Side-chain edits in a minibinder against a DUF4352 domain-containing protein

The target is a DUF4352 domain-containing protein from Cytophagales, or possibly one domain of it: MQKVVTRSLALGLMASTLLGSGCAGSYTPIRPDRMATFQSSPANAPLQLGYQFDALRLHGHNKKYAKKEQKKGYHVVAVQVKNTTGSDVNFSRDAVLYYGDRPVIPVAADLAAHDMKQGVAIYLLYVLLNPTFTKTTTTNGYVTSSDGTTFYIGPFIAGGNMLGASLANKNFRRELEQYDLTNRTIHPGETVYGLLCLREAAVAPLRLELRTVASTPMPSAPAPAAAPALPPASSPIPGGNNN

The starting design is a minibinder of 94 residues: SIKADLAELLAAMDRRVDKLADEHPELDSTEARNFGSYPPPVRRKLYELAEEVAPKLRDLQERLDAQWREEVEAAGGDEELVFDRIREAIFELL

Predicted starting complex, target first:
């Protein structure tokens, strides 16, 4: 009996996986500062918070990253923060973020970017994807002949997908880092925009409150008024350090 | 194991390609990601990387094929069941 056997299970498996997944996905920036609509917390709070869950899916159609968001249990939330307190507020030091009634700390941008990045090395398999279709003739339970035909689909597919996926991951990380509010100082009357990475199982309303212990930045120092109004960590820097 | 060796190879390649991407900040991930769209030095490095890993990947392919044949025989010839089982194990890596 002649049996048509998939000549390489590994090649068949990898081809099926890669064809089913399609090509590497690009990353389209969310740009939370250009978003038109945020859900609001109470308007009379000293820190006014607007937020939008599902930012990866809704802005730029980043399907591969949104799939990773769901798989890894993350929520990438676009936020808008307005400081009406009359003094400088540092987001991580002077404020507490609540997820429902529970205080939460956003996951660091570089960790969240690493956890949610699309796979890259799997596309290297395209270079080595040279399926050989083998017909095996069996006589009395022993293989008696084997034919093979190899199709080379080579580096054209692999090179494009591998590097494209890596560049998309770099751009994703860059945007999460660019909009990381950790240690961002928000000046009085200023509105800032961010991307928060929360590892929580369910969606819940967000609110932002002043931290009572950390809300008095001046008591210890007759510090000179010439102290910088913009600490280096609070500014997006034009040029290389900002990404 | 085969799974462990594959995971190690994939992680190593992931790091090397990320390093290449960092070395070429001029590249735009929004462009079509075909091999011809990259500068020649980038294309050369990608080809060299692929050739370097080819023998390890072929070894893993042969080992997976052998394991699949063994498991299909143990499952009474149920190729689809065994294929789905192995696919799920590989997806865990990806």
């Amino acid at each position: 009996m002649q049996k048509v056997v998939t000549r390489s299970l590994a090649l068949g498996l990898m081809a099926s996986t890669l064809l089913g997944s399609g090509c590497a996905g690009s990353y389209t920036p969310i740009r939370p500062d250009r978003m038109a609509t945020f859900q609001s917390s109470p308007a009379n709070a000293p820190l006014q918070l607007g937020y939008q869950f599902d930012a990866l899916r809704l802005h730029g159609h980043n399907k591969k990253y949104a799939k990773k968001e769901q798989k890894k249990g993350y929520h990438v939330v676009a936020v808008q923060v307005k400081n009406t307190t009359g003094s400088d507020v540092n987001f991580s030091r002077d404020a507490v973020l609540y997820y429902g009634d529970r205080p939460v700390i956003p996951v660091a941008a570089d960790l969240a970017a690493h956890d949610m990045k699309q796979g890259v090395a799997i596309y290297l398999l395209y270079v080595l994807l040279n399926p050989t279709f083998t017909k095996t003739t069996t006589t009395n339970g022993y293989v008696t002949s084997s034919d093979g035909t190899t199709f080379y689909i080579g580096p054209f597919i692999a090179g494009g997908n591998m590097l494209g996926a890596s560049l998309a991951n770099k751009n994703f990380r860059r945007e999460l880092e660019q909009y990381d509010l950790t240690n961002r100082t928000i000046h009085p009357g200023e509105t800032v925009y961010g991307l928060l990475c929360l590892r929580e199982a369910a969606v819940a309303p967000l609110r932002l409150e002043l931290r009572t212990v950390a809300s008095t930045p001046m008591p210890s120092a007759p510090a000179p008024a010439a102290a910088p109004a913009l600490p280096p960590a609070s500014s997006p820097i034009p040029g290389g350090n900002n990404n | 194991s085969i799974k462990a060796d594959l995971a190690e190879l994939l992680a190593a390649m992931d790091r090397r390609v990320d390093k290449l991407a960092d070395e070429h900040p001029e590249l735009d991930s929004t462009e079509a990601r075909n091999f011809g769209s990259y500068p020649p030095p980038v294309r050369r490095k990608l080809y060299e990387l692929a050739e370097e890993v080819a023998p390890k990947l072929r070894d893993l392919q042969e080992r997976l094929d052998a394991q699949w044949r063994e498991e299909v025989e143990a499952a009474g010839g149920d190729e689809e069941l065994v294929f789905d089982r192995i696919r799920e194990a590989i997806f865990e890596l990806l």

The site is largely helical and hydrophobic. It takes in target residues Val120 to Leu129 and Pro155 to Leu167, the loops and short strand between them, and part of the N-terminal region, with charged residues such as Lys117 and Lys170 alongside. All structures and effects on binding described here are computed predictions, and none comes from a laboratory measurement. Each variant is built on the running best and compared with it. At first this is the starting design, which has three helices and no reliable placement on the target.

The variant A21D+Y47F ranks lower than the start. It adds a negative charge to helix 1 and removes a hydroxyl from helix 2. Neither design has a dependable pose, so contacts cannot explain the difference, and the edits are dropped.

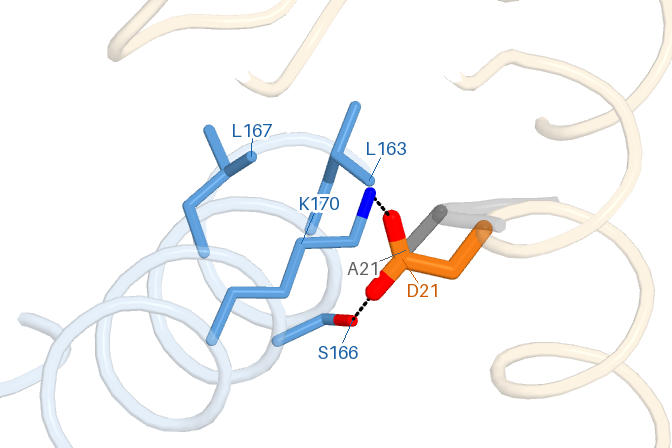
A21D is shown with target Leu163, Ser166, Leu167 and Lys170, with the old side chain gray, the new one orange and target residues blue. These views use one predicted model apiece and draw its polar contacts as dashes; the text goes by what most predictions agree on, which may be fewer bonds.

With S29D+R33S+Y38L+F83N, predicted affinity falls. Three edits alter the loop after helix 1, and the fourth replaces an aromatic ring in helix 3 with a small amide. The placement is still uncertain, and no single edit can be blamed. The start remains the running best.

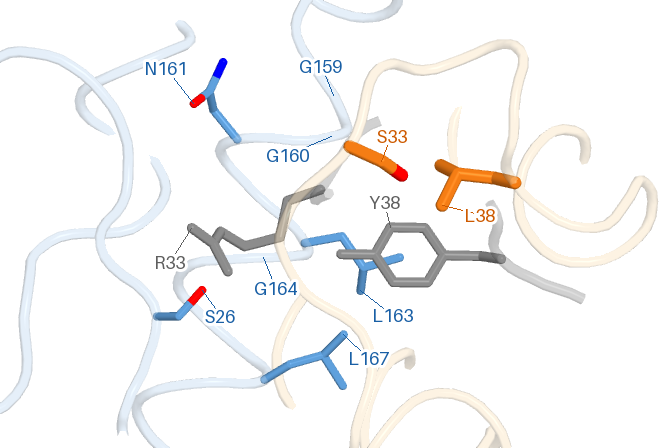
Y38L and R33S appear with target Ser26, Gly160, Leu163, Gly164 and Leu167.

The single edit A54V is predicted to improve binding. The binder now takes a defined position, in which Val54 of helix 2 rests against target Tyr152 and Pro155. A side chain larger than alanine probably reaches these rings more easily and helps seat the helix. This variant becomes the running best.

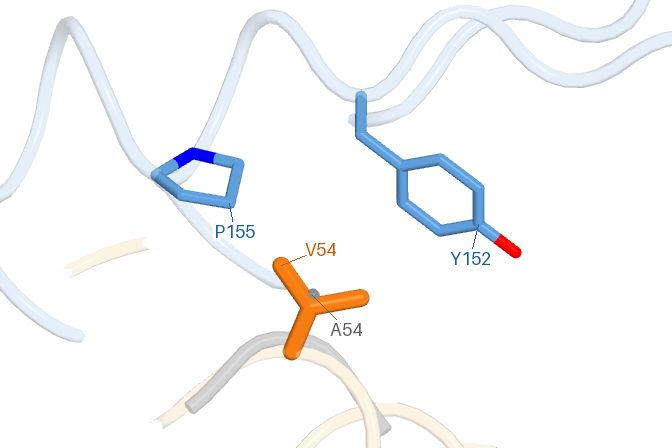
A54V is shown beside target Tyr152 and Pro155, with the old binder laid onto the new pose.

L9K+R58E ranks lower and is set aside. In the running best, binder Leu9 lies against target Leu124, while binder Arg58 both touches and hydrogen bonds to target Tyr152. The variant loses its defined pose. A charge beside a leucine and a shorter, acidic residue beside the tyrosine are both plausible causes.

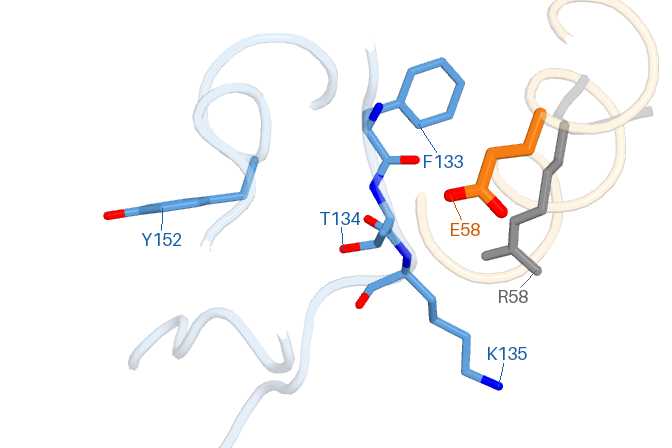
R58E is drawn with target Phe133, Thr134, Lys135 and Tyr152.

For D28Q+V42W+L46T+Q61I, predicted affinity falls sharply. Binder Asp28 forms salt bridges with target Lys170 and Arg174, which neutral glutamine cannot reproduce. In helix 2, Val42 grazes target Leu163, Leu46 covers target Gly159 and Leu163, and Gln61 meets target Leu128. The variant cannot be placed reliably. Lost charge, added bulk and β-branched residues in a helix may all contribute, and none of the edits is kept.

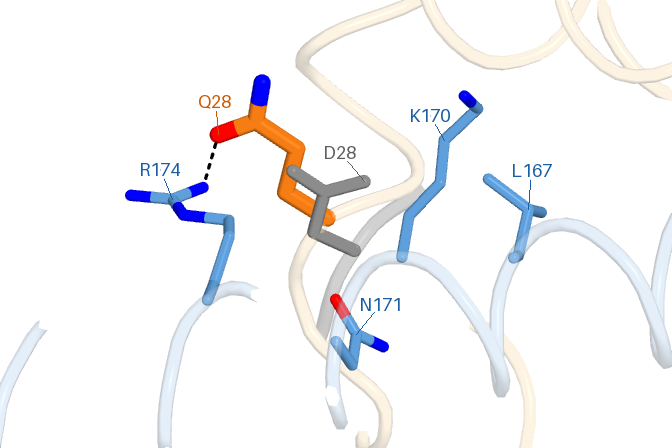
D28Q appears with target Leu167, Lys170, Asn171 and Arg174.

I86Y leaves the ranking about the same. Neither side chain at this helix 3 position holds a steady contact with the target, which may explain the tolerance. Elsewhere, binder Asp65 gains a salt bridge to target Arg7, and binder Trp68 trades target Leu9 for Arg7, with no net benefit. Ile86 stays.

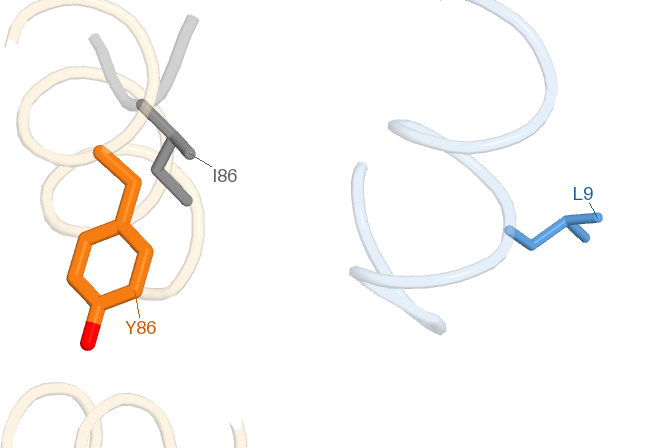
I86Y is shown with target Leu9.

E79D makes little difference to predicted binding. It shortens an acidic side chain in helix 3 that has no lasting contact with the target in either form. New contacts appear elsewhere, with target Val5, Thr6 and Leu13, but the running best still carries A54V alone.

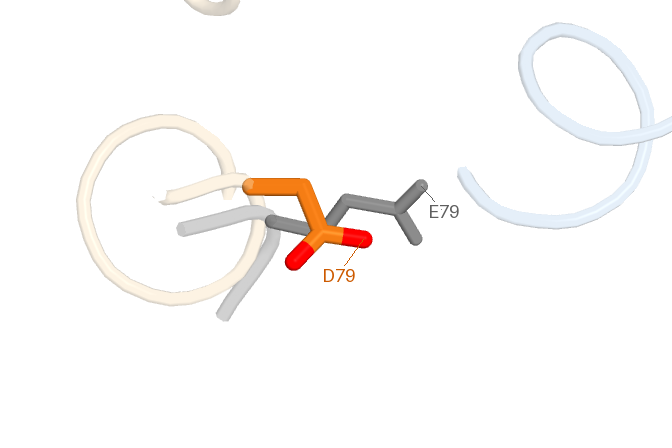
E79D is shown with the old binder laid onto the new pose and no target residue near enough to draw.

Q61R+F83N is predicted to improve binding greatly. Where binder Gln61 simply leans on target Leu128, Arg61 hydrogen bonds to the backbone of target Leu9, Leu128 and Asn130 and lies along Leu128, Phe133 and Thr134. Arginine suits such a spot because its long stem can cover nonpolar groups while its tip donates hydrogen bonds to carbonyls. In helix 3, Asn83 retains the contact that Phe83 makes with target Leu9 but gives up Gly12 and Leu13. Binder Leu57 and Arg58 also turn to target Phe133, leaving Leu124 and Tyr152 respectively. The contacts suggest a larger role for Arg61, though this variant cannot separate the edits. Both are carried forward.

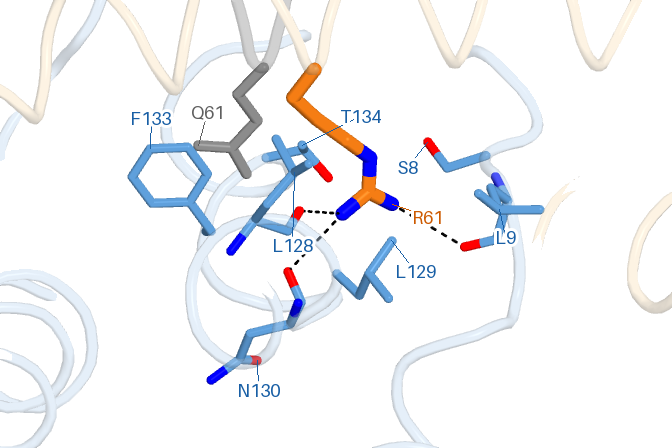
Q61R is drawn with target Leu9, Leu128, Asn130, Phe133 and Thr134.

V53L+E62D ranks far lower. Binder Leu53 meets target Leu124 more fully than valine does, and binder position 62 has no steady partner on the target either way. However, binder Arg61 loses its bonds to the backbone of target Leu128 and Asn130, and binder Leu6 parts from Leu128. The extra bulk may displace helix 2, so that closer packing in one place costs hydrogen bonds in another. Both edits are discarded.

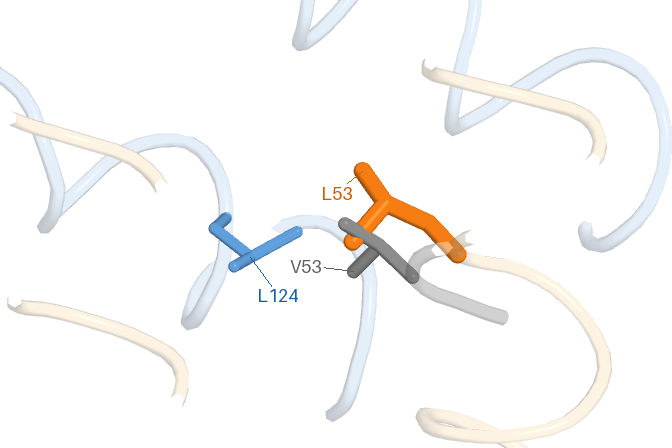
V53L appears beside target Leu124.

With L64I, predicted affinity holds roughly steady. Binder Leu64 sits against target Leu9, whereas isoleucine only brushes target Leu9 and Leu128. This part of helix 2 seems to accept either hydrophobic shape, and the leucine is retained.

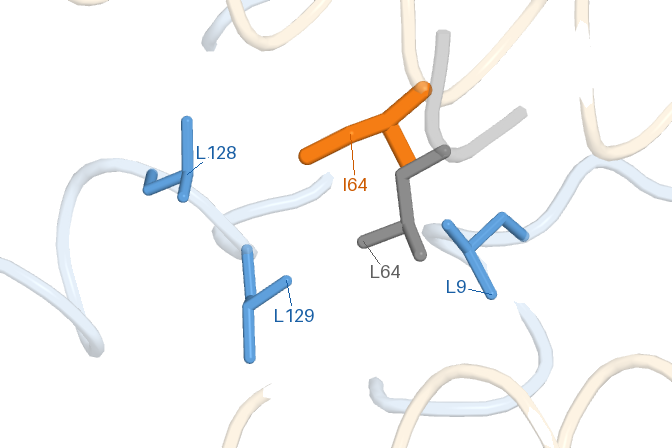
L64I is shown with target Leu9, Leu128 and Leu129.

Predicted affinity rises with D14E+V54D+R87W+L94M. In helix 1, Glu14 exchanges the aspartate's hydrogen bond to the backbone of target Ala121 for a salt bridge with target Lys117, probably through its longer reach. Binder Arg87 only skims target Leu11 and Met14, while Trp87 lays a broad ring against target Met14 and Leu129. Binder Met94 adds target Ala121 to the leucine's contacts with Ile122 and Leu125. Binder Asp54 touches target Tyr152 and Pro155, where valine by this stage touches only the proline, so reach may matter more here than hydrophobicity. Binder Tyr47 also engages target Thr150 to Tyr152. The gain belongs to the four edits as a group, and all enter the running best.

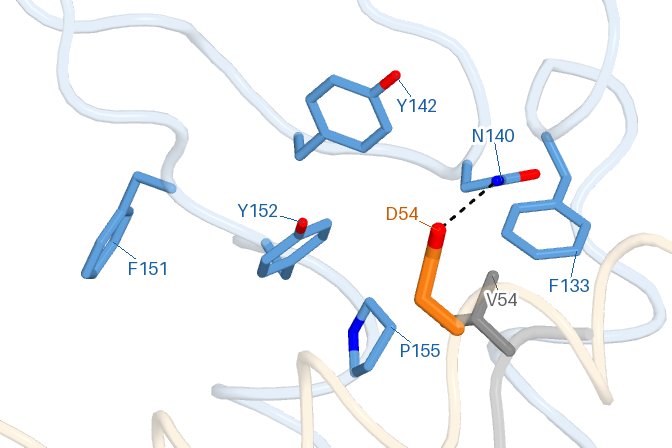
V54D is drawn with target Phe133, Asn140, Tyr152 and Pro155.

D18N ranks about level with the running best and is not adopted. In helix 1, both aspartate and asparagine hydrogen bond to target Ser166, which suggests that this contact does not need a charge.

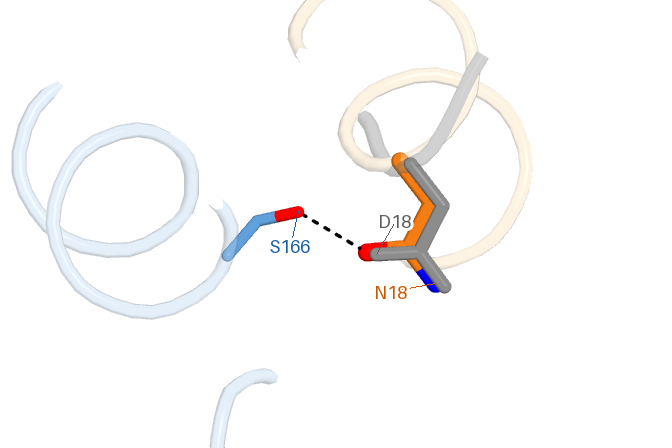
D18N appears beside target Ser166.

E14D+F35S+Y38K+R43M is predicted to impair binding severely. Binder Asp14 lacks the salt bridge to target Lys117. In the binder's loop, Ser35 loses the phenylalanine's hold on target Phe156 and Ile157, and Lys38 loses the tyrosine's hydrogen bonds to the backbone of target Gly160 and Gly164. Binder Met43 fits against target Phe156 more closely than arginine does, but the pose shifts. The combined losses probably outweigh that gain, and the variant is dropped.

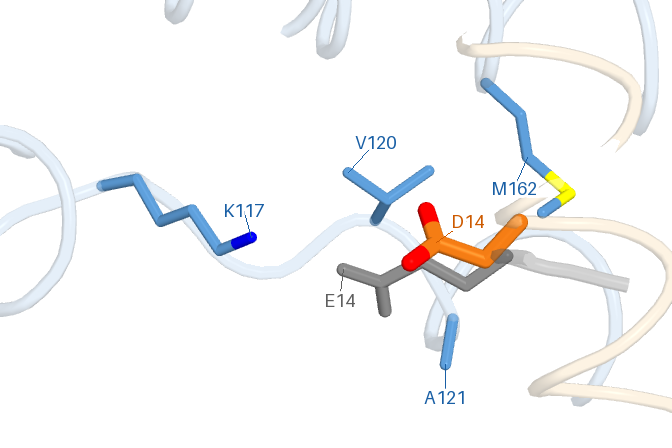
E14D is shown with target Lys117, Val120, Ala121 and Met162.

S29D+Y38L+R61Q+N83F ranks far lower. Binder Asp29 gains a salt bridge to target Arg174 in place of the serine's contacts with Leu167 and Ala168. Binder Leu38 keeps target Leu163 but has no hydroxyl to offer the backbone, and binder Phe83 settles on target Ala10 and Met14. Binder Gln61 hydrogen bonds to target Thr134 and the Leu128 backbone, yet misses Asn130 and Phe133. The binder moves on the target, perhaps partly because glutamine spans less of this surface than arginine. The running best is unchanged.

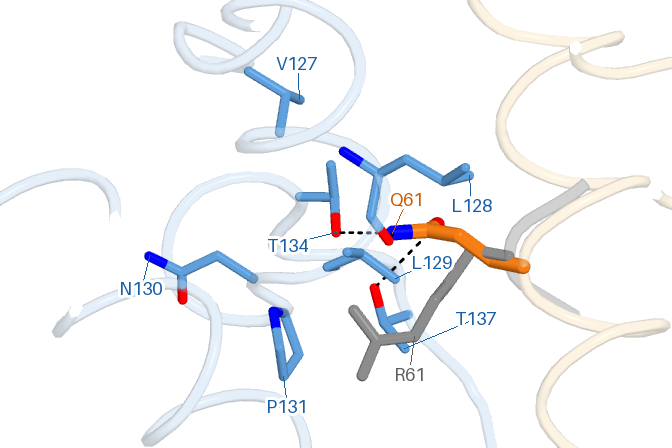
R61Q is drawn with target Leu128, Asn130 and Thr134.

Y38L+W87R has little effect on predicted affinity. Binder Leu38 loses the backbone hydrogen bonds and only grazes target Leu163, while binder Arg87 gives up target Met14 and Leu129 for light contact with Leu13 and Ser16. New contacts from binder Ser29 and Ala32 to target Gly164 and Leu163 may compensate. Neither aromatic residue appears essential, although both stay in the running best.

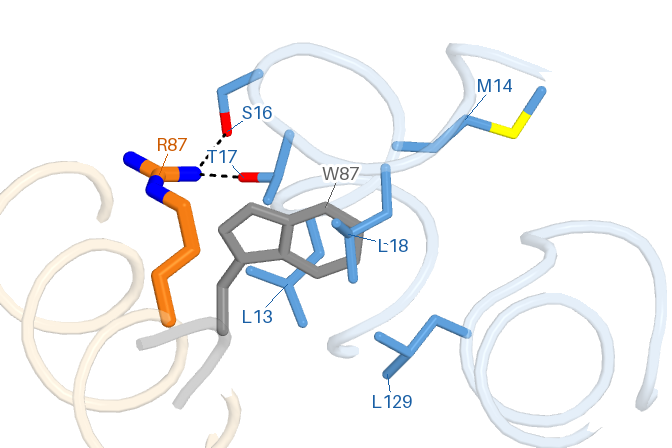
W87R appears with target Leu13, Met14, Ser16 and Leu129.

E51K ranks about the same and is not kept. Either side chain extends from helix 2 to lie against target Tyr152, so the contact probably depends on the methylene groups they share more than on charge.

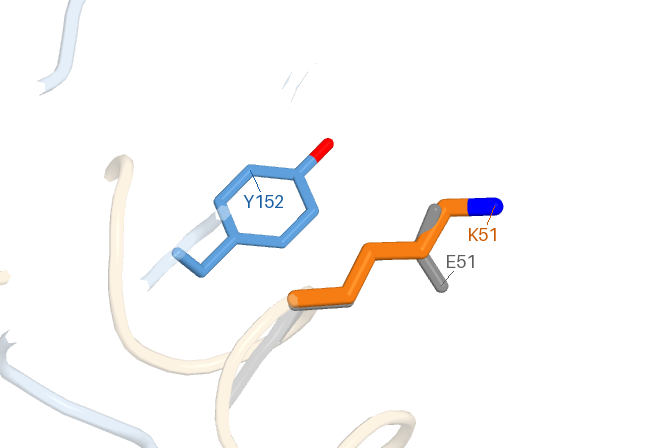
E51K is shown beside target Tyr152.

With Y38L+R61F, predicted affinity falls steeply. Binder Phe61 rests on target Leu125 and Leu128 but cannot make the arginine's hydrogen bonds to the backbone. Binder Leu38 keeps only target Leu163, and the pose changes. Since Y38L is tolerated alongside W87R, the loss of Arg61 is the likelier cause. Neither edit is retained.

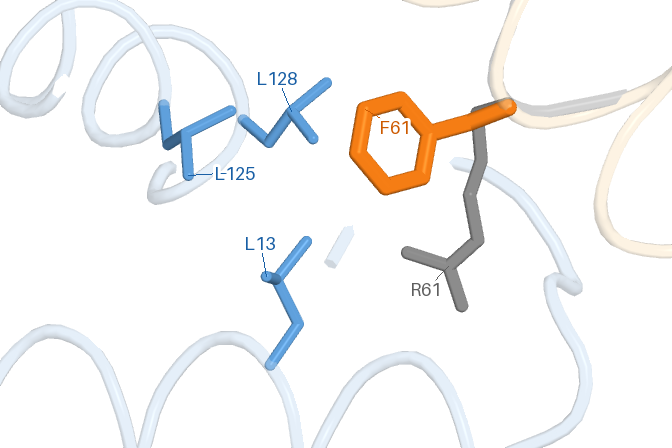
R61F is drawn with target Leu13, Leu125 and Leu128, with the old binder laid onto the new pose.

The best design overall is the start with D14E+A54D+Q61R+F83N+R87W+L94M. It ranks far higher than the start, and its interface is predicted with confidence. Its sequence is: SIKADLAELLAAMERRVDKLADEHPELDSTEARNFGSYPPPVRRKLYELAEEVDPKLRDLRERLDAQWREEVEAAGGDEELVNDRIWEAIFELM

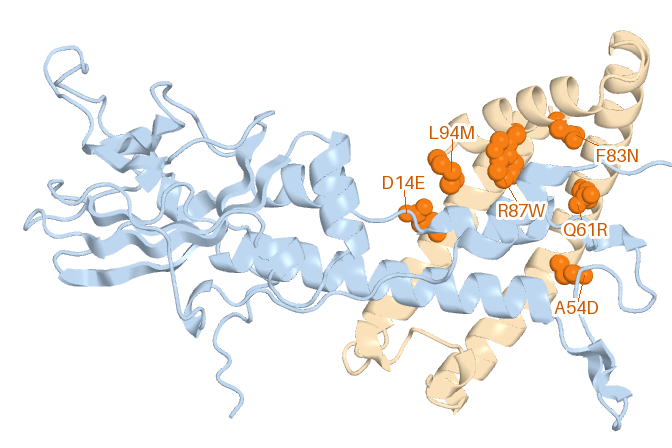
The whole final complex is shown with the target pale blue, the binder pale orange and the side chains that differ from the start as orange spheres.

The predictions favor a broad hydrophobic face held in register by well-placed polar groups. Binder Leu6, Leu10, Val53, Leu57, Phe91 and Met94 cover the target helix from Ala121 to Leu129, while binder Val17, Phe35, Leu46 and Ala50 cover the target helix from Pro155 to Leu163. The best-supported polar choice is arginine at binder position 61, bonded to the backbone of target Leu128 and Asn130. Binder position 54 benefits from a side chain that reaches target Tyr152 and Pro155, as valine and aspartate can, with binder Tyr47 on the adjoining target strand. Acidic residues at binder positions 14 and 22 pair with target Lys117 and Lys170, though neither is tested alone.

Binder positions 18, 38, 51, 64, 79, 86 and 87 each tolerate at least one alternative. The warnings come from combined edits and are therefore less certain, but the predictions disfavor replacing binder Arg61, enlarging its neighbors along helix 2 at Val42 or Val53, and putting polar residues in place of binder Leu9, Phe35 or Leu46. Above all, they favor designs whose packing leaves the backbone hydrogen bonds of Arg61 intact.